# A minibinder against the lipoprotein GldH

The target is the gliding motility lipoprotein GldH from Mucilaginibacter, or possibly one domain of it: MARIKLFWVSVVAMAALQACSDPSQVFDNNTEIANHNWSYVNRVKYDVDIADNSIPYNLYFNVRVTGNYRYSNLFALVKMTSPGKKTLVTRYEFKLAKPDGEWLGSGTGNLYSYQILIRKNFKFPAAGKWHFELEQNMRDNPLHDVSDAGLRIEKAK

The starting design is a minibinder of 66 residues: MEFILWDPDLAALLEELKELIAFEIANDPNVEFEILEAGYTPDPASLGVDPPAPGYYYVILRRRRK

Folding the sequences together gives this model.
């Protein structure tokens, strides 16, 4: 009886982990920034396979900063290179804290995590392998106290 | 958000700009655009992009929701 209950708890836990996965997710990765010092020459790079360019996607910038991060914002370049090798460069300003210093990210301790929508209902102009590069665009180089930067792509709706 | 476009050929740049605006409107009809800056740079590295040898014409285009 106890062994059967433990088996079902394990099965339910595994199913819950699978059910907590996001079936709309196409890509979601974070890259650790060495020593939390992000140089603008150290671009975070991903290749993402977009199989269906007839549907819309939501694109997110992922970032994690420590509590020592000195700014309320983060400027970044998101560089998208199509399978046809055309590159689109977009500059974003991300708000990480309120003017009073309250962090807008989620987390405990000394780390604050953000997953920030950069494109909503975006339709890719071509299917295939898309190359992404993420580059910090602050005046400081290296940019201190950035633990991770990354990208999420999900099917919209 | 801001798009950064560049090309050593001005006619090509203007065509890319037209194509980008048309694409963005098709993707979301509730957006508008503002050219924040346009010009020519002999050193495209000043735009934060990796340069080929010649200088570039460029446009910085802001997209915002209406």
């Amino acid at each position: 009886m106890a062994r059967i209950k433990l088996f079902w708890v394990s099965v339910v836990a595994m199913a819950a982990l699978q059910a907590c996965s996001d079936p709309s997710q196409v890509f979601d990765n974070n890259t650790e920034i060495a020593n939390h010092n992000w140089s603008y020459v150290n671009r975070v790079k991903y290749d993402v396979d977009i199989a269906d360019n007839s549907i819309p996607y939501n694109l997110y910038f992922n970032v994690r900063v420590t509590g020592n991060y000195r700014y309320s914002n983060l400027f970044a370049l998101v560089k998208m290179t199509s399978p046809g090798k055309k590159t689109l460069v977009t500059r974003y300003e991300f708000k990480l804290a309120k003017p009073d210093g309250e962090w807008l990210g989620s987390g405990t301790g000394n780390l604050y995590s953000y997953q920030i929508l950069i494109r909503k209902n975006f339709k890719f102009p071509a299917a295939g392998k898309w190359h992404f590069e993420l580059e910090q665009n602050m005046r400081d180089n290296p940019l201190h106290d950035v633990s991770d930067a990354g990208l999420r792509i999900e099917k919209a709706k | 958000m801001e798009f950064i476009l560049w090309d050593p050929d001005l006619a090509a740049l203007l065509e890319e700009l037209k194509e980008l605006i048309a694409f963005e409107i098709a993707n979301d009809p509730n957006v508008e655009f503002e050219i924040l800056e346009a010009g020519y740079t002999p050193d495209p590295a000043s735009l934060g992009v990796d340069p080929p040898a010649p200088g570039y014409y460029y446009v910085i285009l802001r997209r915002r929701r209406k």

The site centres on a target strand running through Leu88, Val89, Thr90, Arg91 and Tyr92. Nearby, a target loop presents Phe122 and Pro125, and the target's Arg43, Lys79, Lys86 and Arg119 add positive charge. The binder pairs its first strand with the target strand, lays its helix alongside, and reaches Arg43 and Lys79 with a loop.

All structures here, and the effects of all swaps, are computed rather than measured. Each trial modifies the current lead, meaning the best design so far, and is judged against it.

## The paired strand and the binder's loops

Trial 1 makes the swap E2Y, and this variant is predicted to bind the target far worse. In the starting design, binder Glu2 holds target Arg91 through both a backbone hydrogen bond and a salt bridge. With tyrosine there, the binder has no reliable modelled position. Tyrosine can offer the same backbone groups but no negative charge, which suggests that the salt bridge helps secure the strand pairing, although the ring's bulk may also interfere. The swap is discarded.

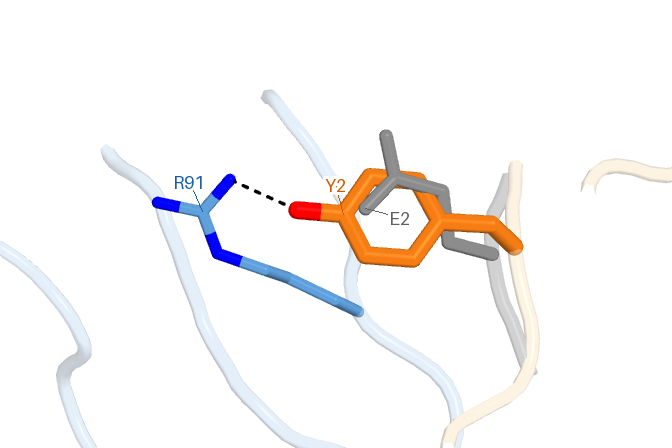
E2Y beside target Arg91, with the old side chain in gray, the new one in orange and the target residue in blue. Each close-up shows one of several predicted models, with close polar atoms joined by dashes; the discussion ignores those that don't recur across predictions.

Trial 2 combines E2K+P8V+G48D, after which the complex is predicted to be far less stable. Before the swaps, binder Glu2 pairs with target Arg91, the backbone of binder Gly48 hydrogen-bonds to target Lys79, and binder Pro8 has no lasting contact. The variant's placement is too uncertain to give new contacts. Lysine facing arginine is a plausible cause, but replacing proline and glycine also alters the shapes the loops can adopt. The starting design remains the current lead.

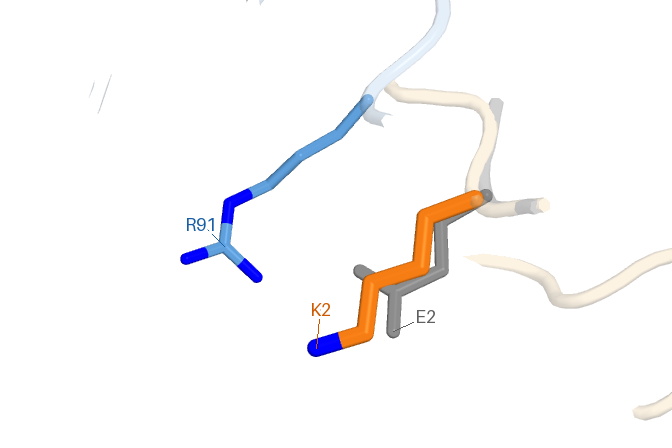
E2K and target Arg91, with the variant superimposed on the earlier design's pose.

Trial 3 tests D50Q, and predicted binding is essentially unchanged. Asp50, in a binder loop, forms a salt bridge with target Arg43, whereas the neutral glutamine finds no regular partner. The hydrogen bond from binder Gly48 to target Lys79 disappears too. These loop contacts appear to contribute little, as is common for polar interactions that compete with water. The swap is not kept.

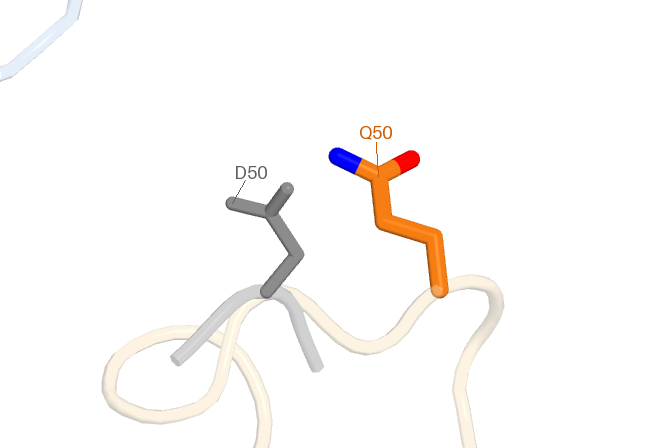
D50Q, with the old binder laid onto the new pose and no target residue near enough to draw.

Trial 4, F3W+E19V+D50N, is computed to be strongly affinity-lowering. In the current lead, Phe3 of the binder's strand rests on target Leu88, Glu19 of its helix pairs with target Lys86, and its Asp50 pairs with target Arg43. No dependable arrangement emerges for the variant. Since position 50 has already tolerated losing its charge, the larger ring at 3 or the missing acid at 19 is the likelier cause, though neither is isolated. All three swaps are dropped.

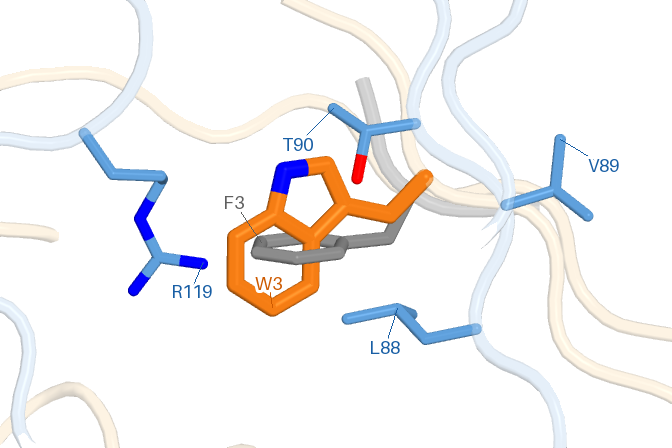
F3W among target Leu88, Val89, Thr90 and Arg119.

## The helix and the neighbouring strand

Trial 5 introduces E2N+F23R+N27E, and the variant is expected to bind far more weakly. On the binder's helix, Phe23 originally lies against target Phe122 and Pro125, while Asn27 only grazes target Asn121, Phe122 and Lys123. The variant cannot be placed with confidence. Arginine at 23 would bring charge onto a nonpolar patch, and asparagine at 2 cannot form the salt bridge to target Arg91. Either could account for the loss, the effect of N27E is unknown, and the set is rejected.

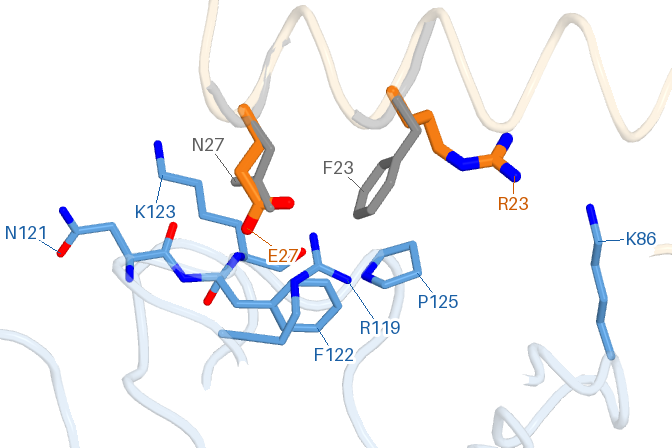
F23R+N27E overlaid on the earlier design's pose, near target Lys86, Arg119, Asn121, Phe122, Lys123 and Pro125.

Trial 6 applies E2R+E16Y+F23L, and the modelled complex is much less stable. Its geometry is unresolved, so only the old contacts offer clues. Arginine at binder position 2 would face target Arg91, turning attraction into repulsion, and leucine at 23 would offer target Phe122 and Pro125 less surface than a phenyl ring. Binder Glu16 has only a glancing contact with target Lys86 to lose. These effects cannot be separated, and the current lead stands.

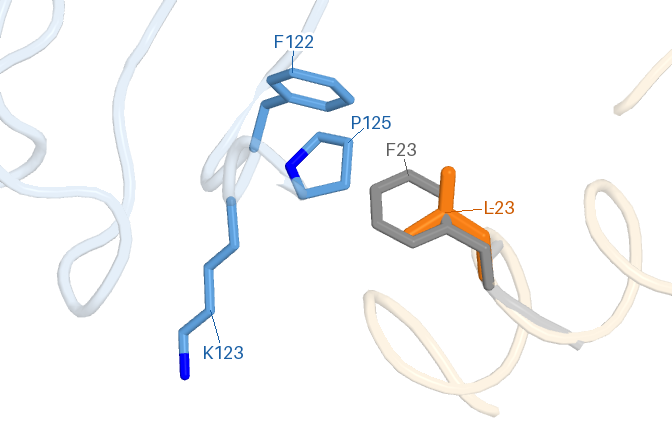
F23L near target Phe122, Lys123 and Pro125, with the variant set on the earlier design's pose.

Trial 7 makes E2A+E24Q+N27D, and predicted binding is severely impaired. The swaps remove the acids that pair with target arginines, binder Glu2 with Arg91 and binder Glu24 with Arg119, and no clear binding mode remains. The new acid at binder position 27, beside the target loop, evidently does not compensate and may itself do harm. None of the swaps is retained.

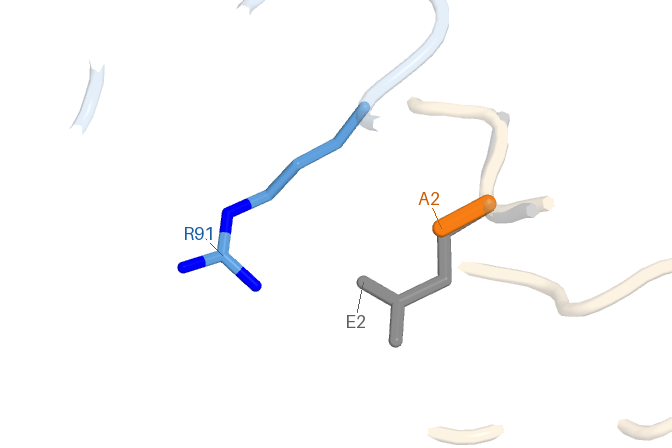
E2A opposite target Arg91, with the variant laid onto the earlier design's pose.

Trial 8, N27Q, is computed to be affinity-enhancing. Where binder Asn27 merely brushes the target loop, Gln27 settles against target Phe122 and Lys123 and hydrogen-bonds to the backbone of Lys123. Glutamine carries the same neutral amide on a chain one methylene longer, so the gain probably comes from reach. The N27Q variant becomes the current lead.

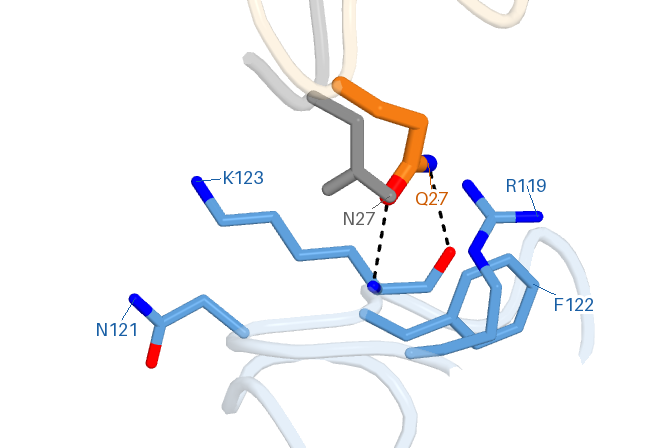
N27Q with target Arg119, Asn121, Phe122 and Lys123.

Trial 9 tests E24K, which is predicted to bind the target far worse. Binder Glu24 forms a salt bridge with target Arg119, and with lysine in its place the binder has no well-defined position. Because this swap stands alone, the loss belongs to position 24. Repulsion is the likely reason, especially as binder Arg63 already puts positive charge close to the same target arginine. Glu24 stays.

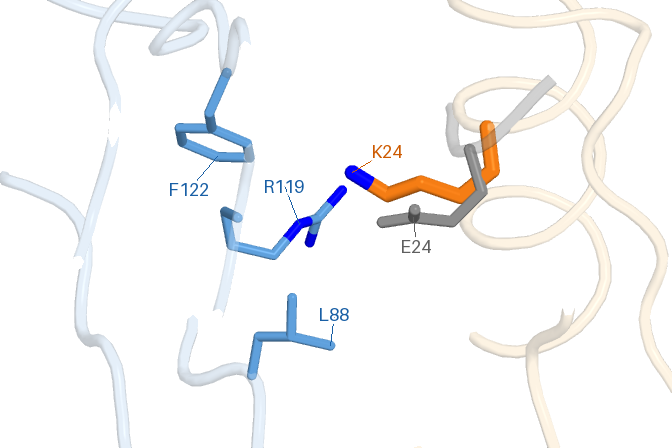
E24K superimposed on the earlier design's pose, beside target Leu88, Arg119 and Phe122.

Trial 10 combines E2R+F23Q+E24R, and the complex is expected to be much less stable. Arginines replace the binder acids facing target Arg91 and Arg119, while a polar amide replaces the ring that covers target Phe122 and Pro125. There is no trustworthy structure for the result. The loss agrees with the charge reversal in trial 9, without showing how much each swap costs. The set is discarded.

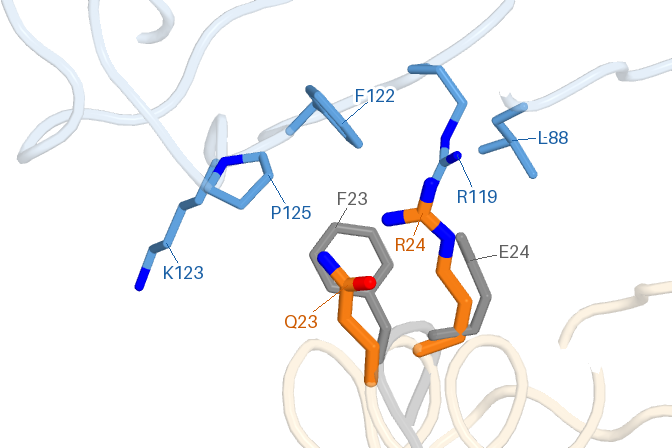
F23Q+E24R on the earlier design's pose, with target Leu88, Arg119, Phe122, Lys123 and Pro125.

Trial 11 makes Q27D, and modelled binding is greatly impaired. Binder Asp27 keeps a hydrogen bond to the backbone of target Lys123 and gains a salt bridge with target Arg119, but loses glutamine's close fit against target Phe122 and Lys123. The shorter reach may matter, as may the cost of stripping water from a charged group, but the contacts do not fully explain so large a drop. An added salt bridge is thus no guarantee of improvement. Gln27 is kept.

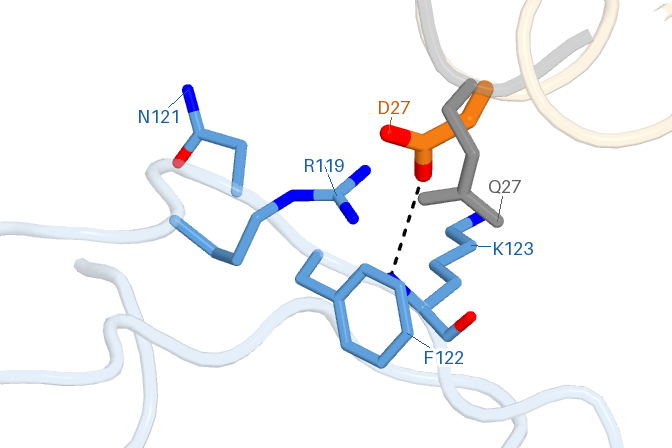
Q27D among target Arg119, Asn121, Phe122 and Lys123.

## The binder's strands and the rim of the interface

Trial 12, P52D, is computed to be roughly affinity-preserving. Position 52 lies in a binder loop, where neither proline nor aspartate consistently touches the target. Extra negative charge seems to offer little without a partner, even against this basic site. The current lead keeps its proline.

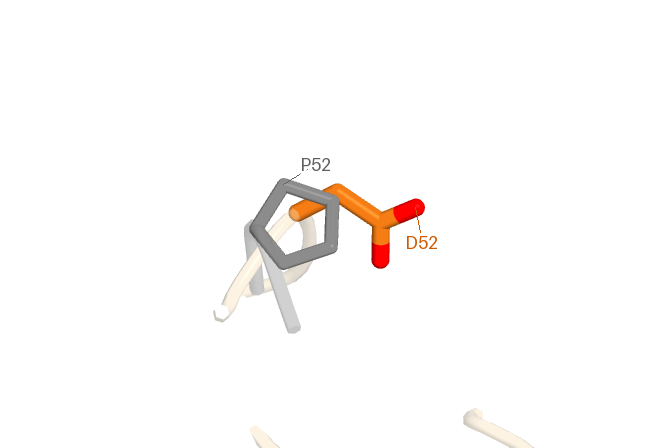
P52D, with no target residue close enough to be drawn.

Trial 13 tests R65P, and the variant is predicted to bind about as well as the current lead. Neither residue makes a steady target contact from this position in the binder's third strand. Proline often disrupts strands, but one residue from the chain's end there may be little to disrupt. The swap is not adopted.

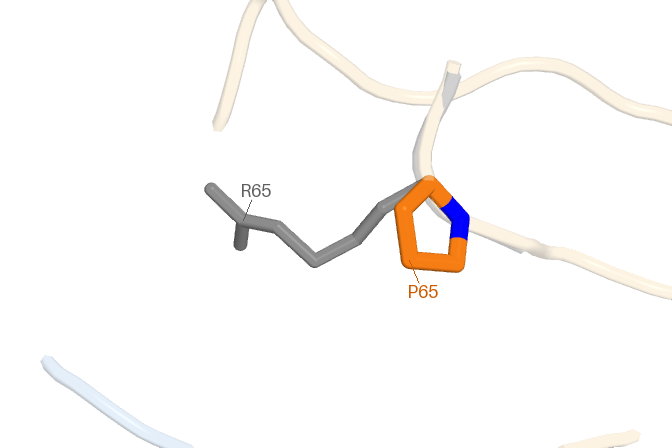
R65P, with no target residue within drawing range.

Trial 14 introduces I4K+L20V+R63M, after which the predicted complex is far less stable. In the current lead, binder Ile4 meets target Val89 through both backbone hydrogen bonding and side-chain packing, and binder Leu20 leans on target Leu88. The variant finds no convincing placement. A charged lysine and a shorter valine plausibly spoil this hydrophobic fit. Removing binder Arg63 might ease repulsion from target Arg119, but any such benefit is hidden. All three swaps are dropped.

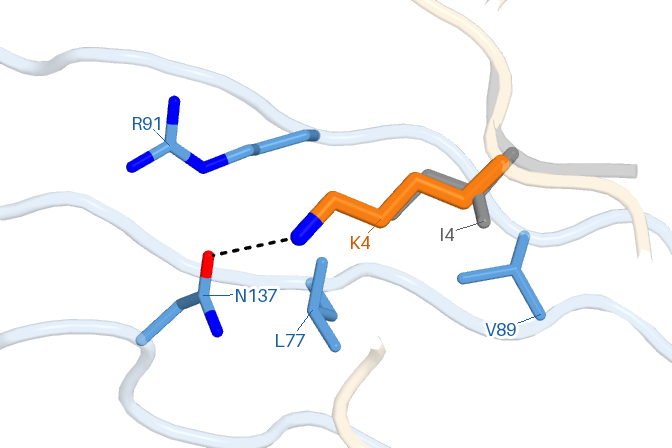
I4K with target Leu77, Val89, Arg91 and Asn137.

Trial 15 applies M1D+E2Y+R63Q, and expected binding is severely impaired. Binder Met1 ordinarily lies across target Thr90, Tyr92 and Arg119, a surface that a short aspartate would probably cover poorly. The variant's own contacts are too uncertain to read. Since E2Y causes a large loss by itself in trial 1, this result says little about binder positions 1 and 63. The current lead is unchanged.

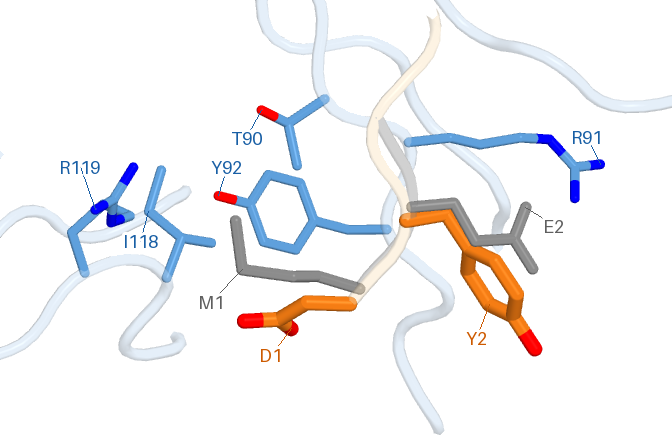
M1D+E2Y beside target Thr90, Arg91, Tyr92, Ile118 and Arg119.

Trial 16, W6Y+P51A+R65P, is computed to be affinity-enhancing. In the binder's first strand, Trp6 sits against target Val89, which the smaller Tyr6 only skims. Binder positions 51 and 65 have no persistent target contact before or after, and the hydrogen bond from binder Gly48 to target Lys79 is lost. The contacts therefore do not explain the gain. R65P alone makes little difference in trial 13, which points to the other swaps or the combination, perhaps through a change in loop shape. All three are carried into the new current lead.

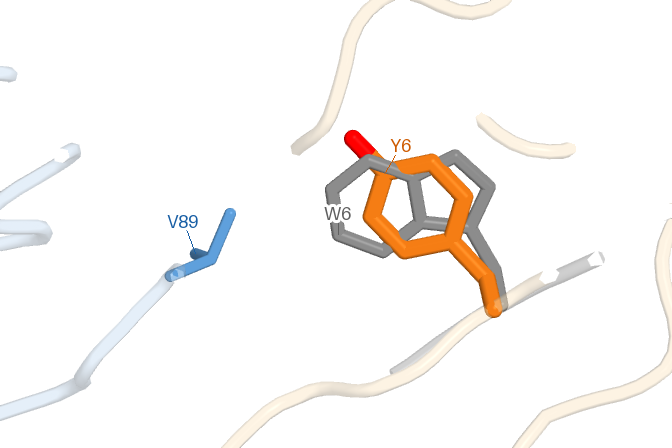
W6Y next to target Val89.

Trial 17 makes A38S, and this variant is predicted to bind the target about the same. Position 38 is in the binder's second strand, where neither alanine nor serine engages the target steadily. The added hydroxyl appears to be tolerated without benefit, and the swap is left out.

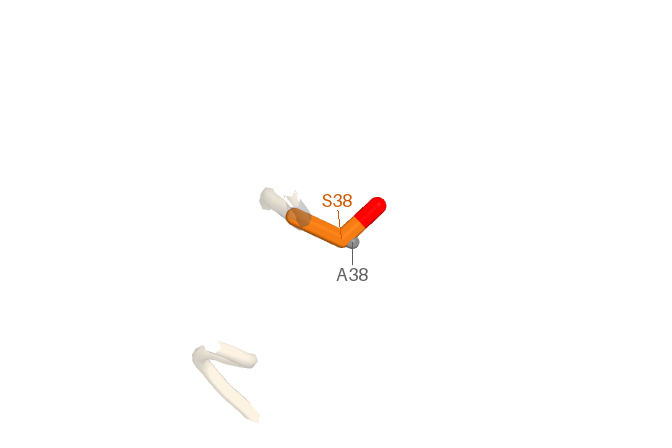
A38S, with no target residue near enough to show.

## The interface as a whole

The best design is the one from trial 16, which carries W6Y+N27Q+P51A+R65P relative to the start: MEFILYDPDLAALLEELKELIAFEIAQDPNVEFEILEAGYTPDPASLGVDAPAPGYYYVILRRRPK

It is predicted to bind far better than the starting design, and its interface is modelled with confidence. The strand pairing and the original salt bridges persist. Besides the contacts gained at Gln27, binder Phe3 now also lies against target Thr90, and binder Val49 against target Val89.

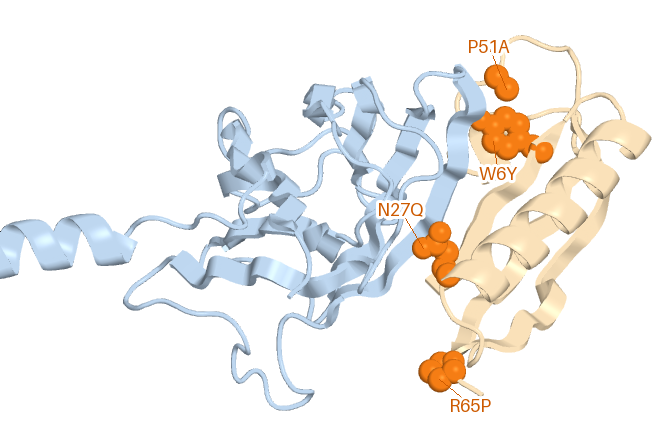
The final complex, with the target in pale blue, the binder in pale orange and the side chains that differ from the start as orange spheres.

The predictions favor a binder strand that pairs with target Val89 and Arg91, with glutamate at binder position 2 facing Arg91. On the binder's helix, they favor glutamate at 24 opposite target Arg119, and glutamine at 27, long enough to reach target Phe122 and Lys123. Single swaps support each of these three side chains.

The favored designs also keep hydrophobic side chains at binder positions 1, 3, 4 and 20 along the target strand, and an aromatic ring at 23 against target Phe122 and Pro125. This evidence is weaker, since those positions change only in combinations. Binder positions 38, 50, 52 and 65 tolerate the single swaps tried, while Tyr6 and Ala51 are favored only as part of a set with Pro65.

The predictions argue against giving up the acids at binder positions 2 and 24, whether for a positive charge or, at 2, a bulky neutral ring. They also disfavor aspartate at 27 and, more tentatively, charged or smaller side chains at the hydrophobic positions.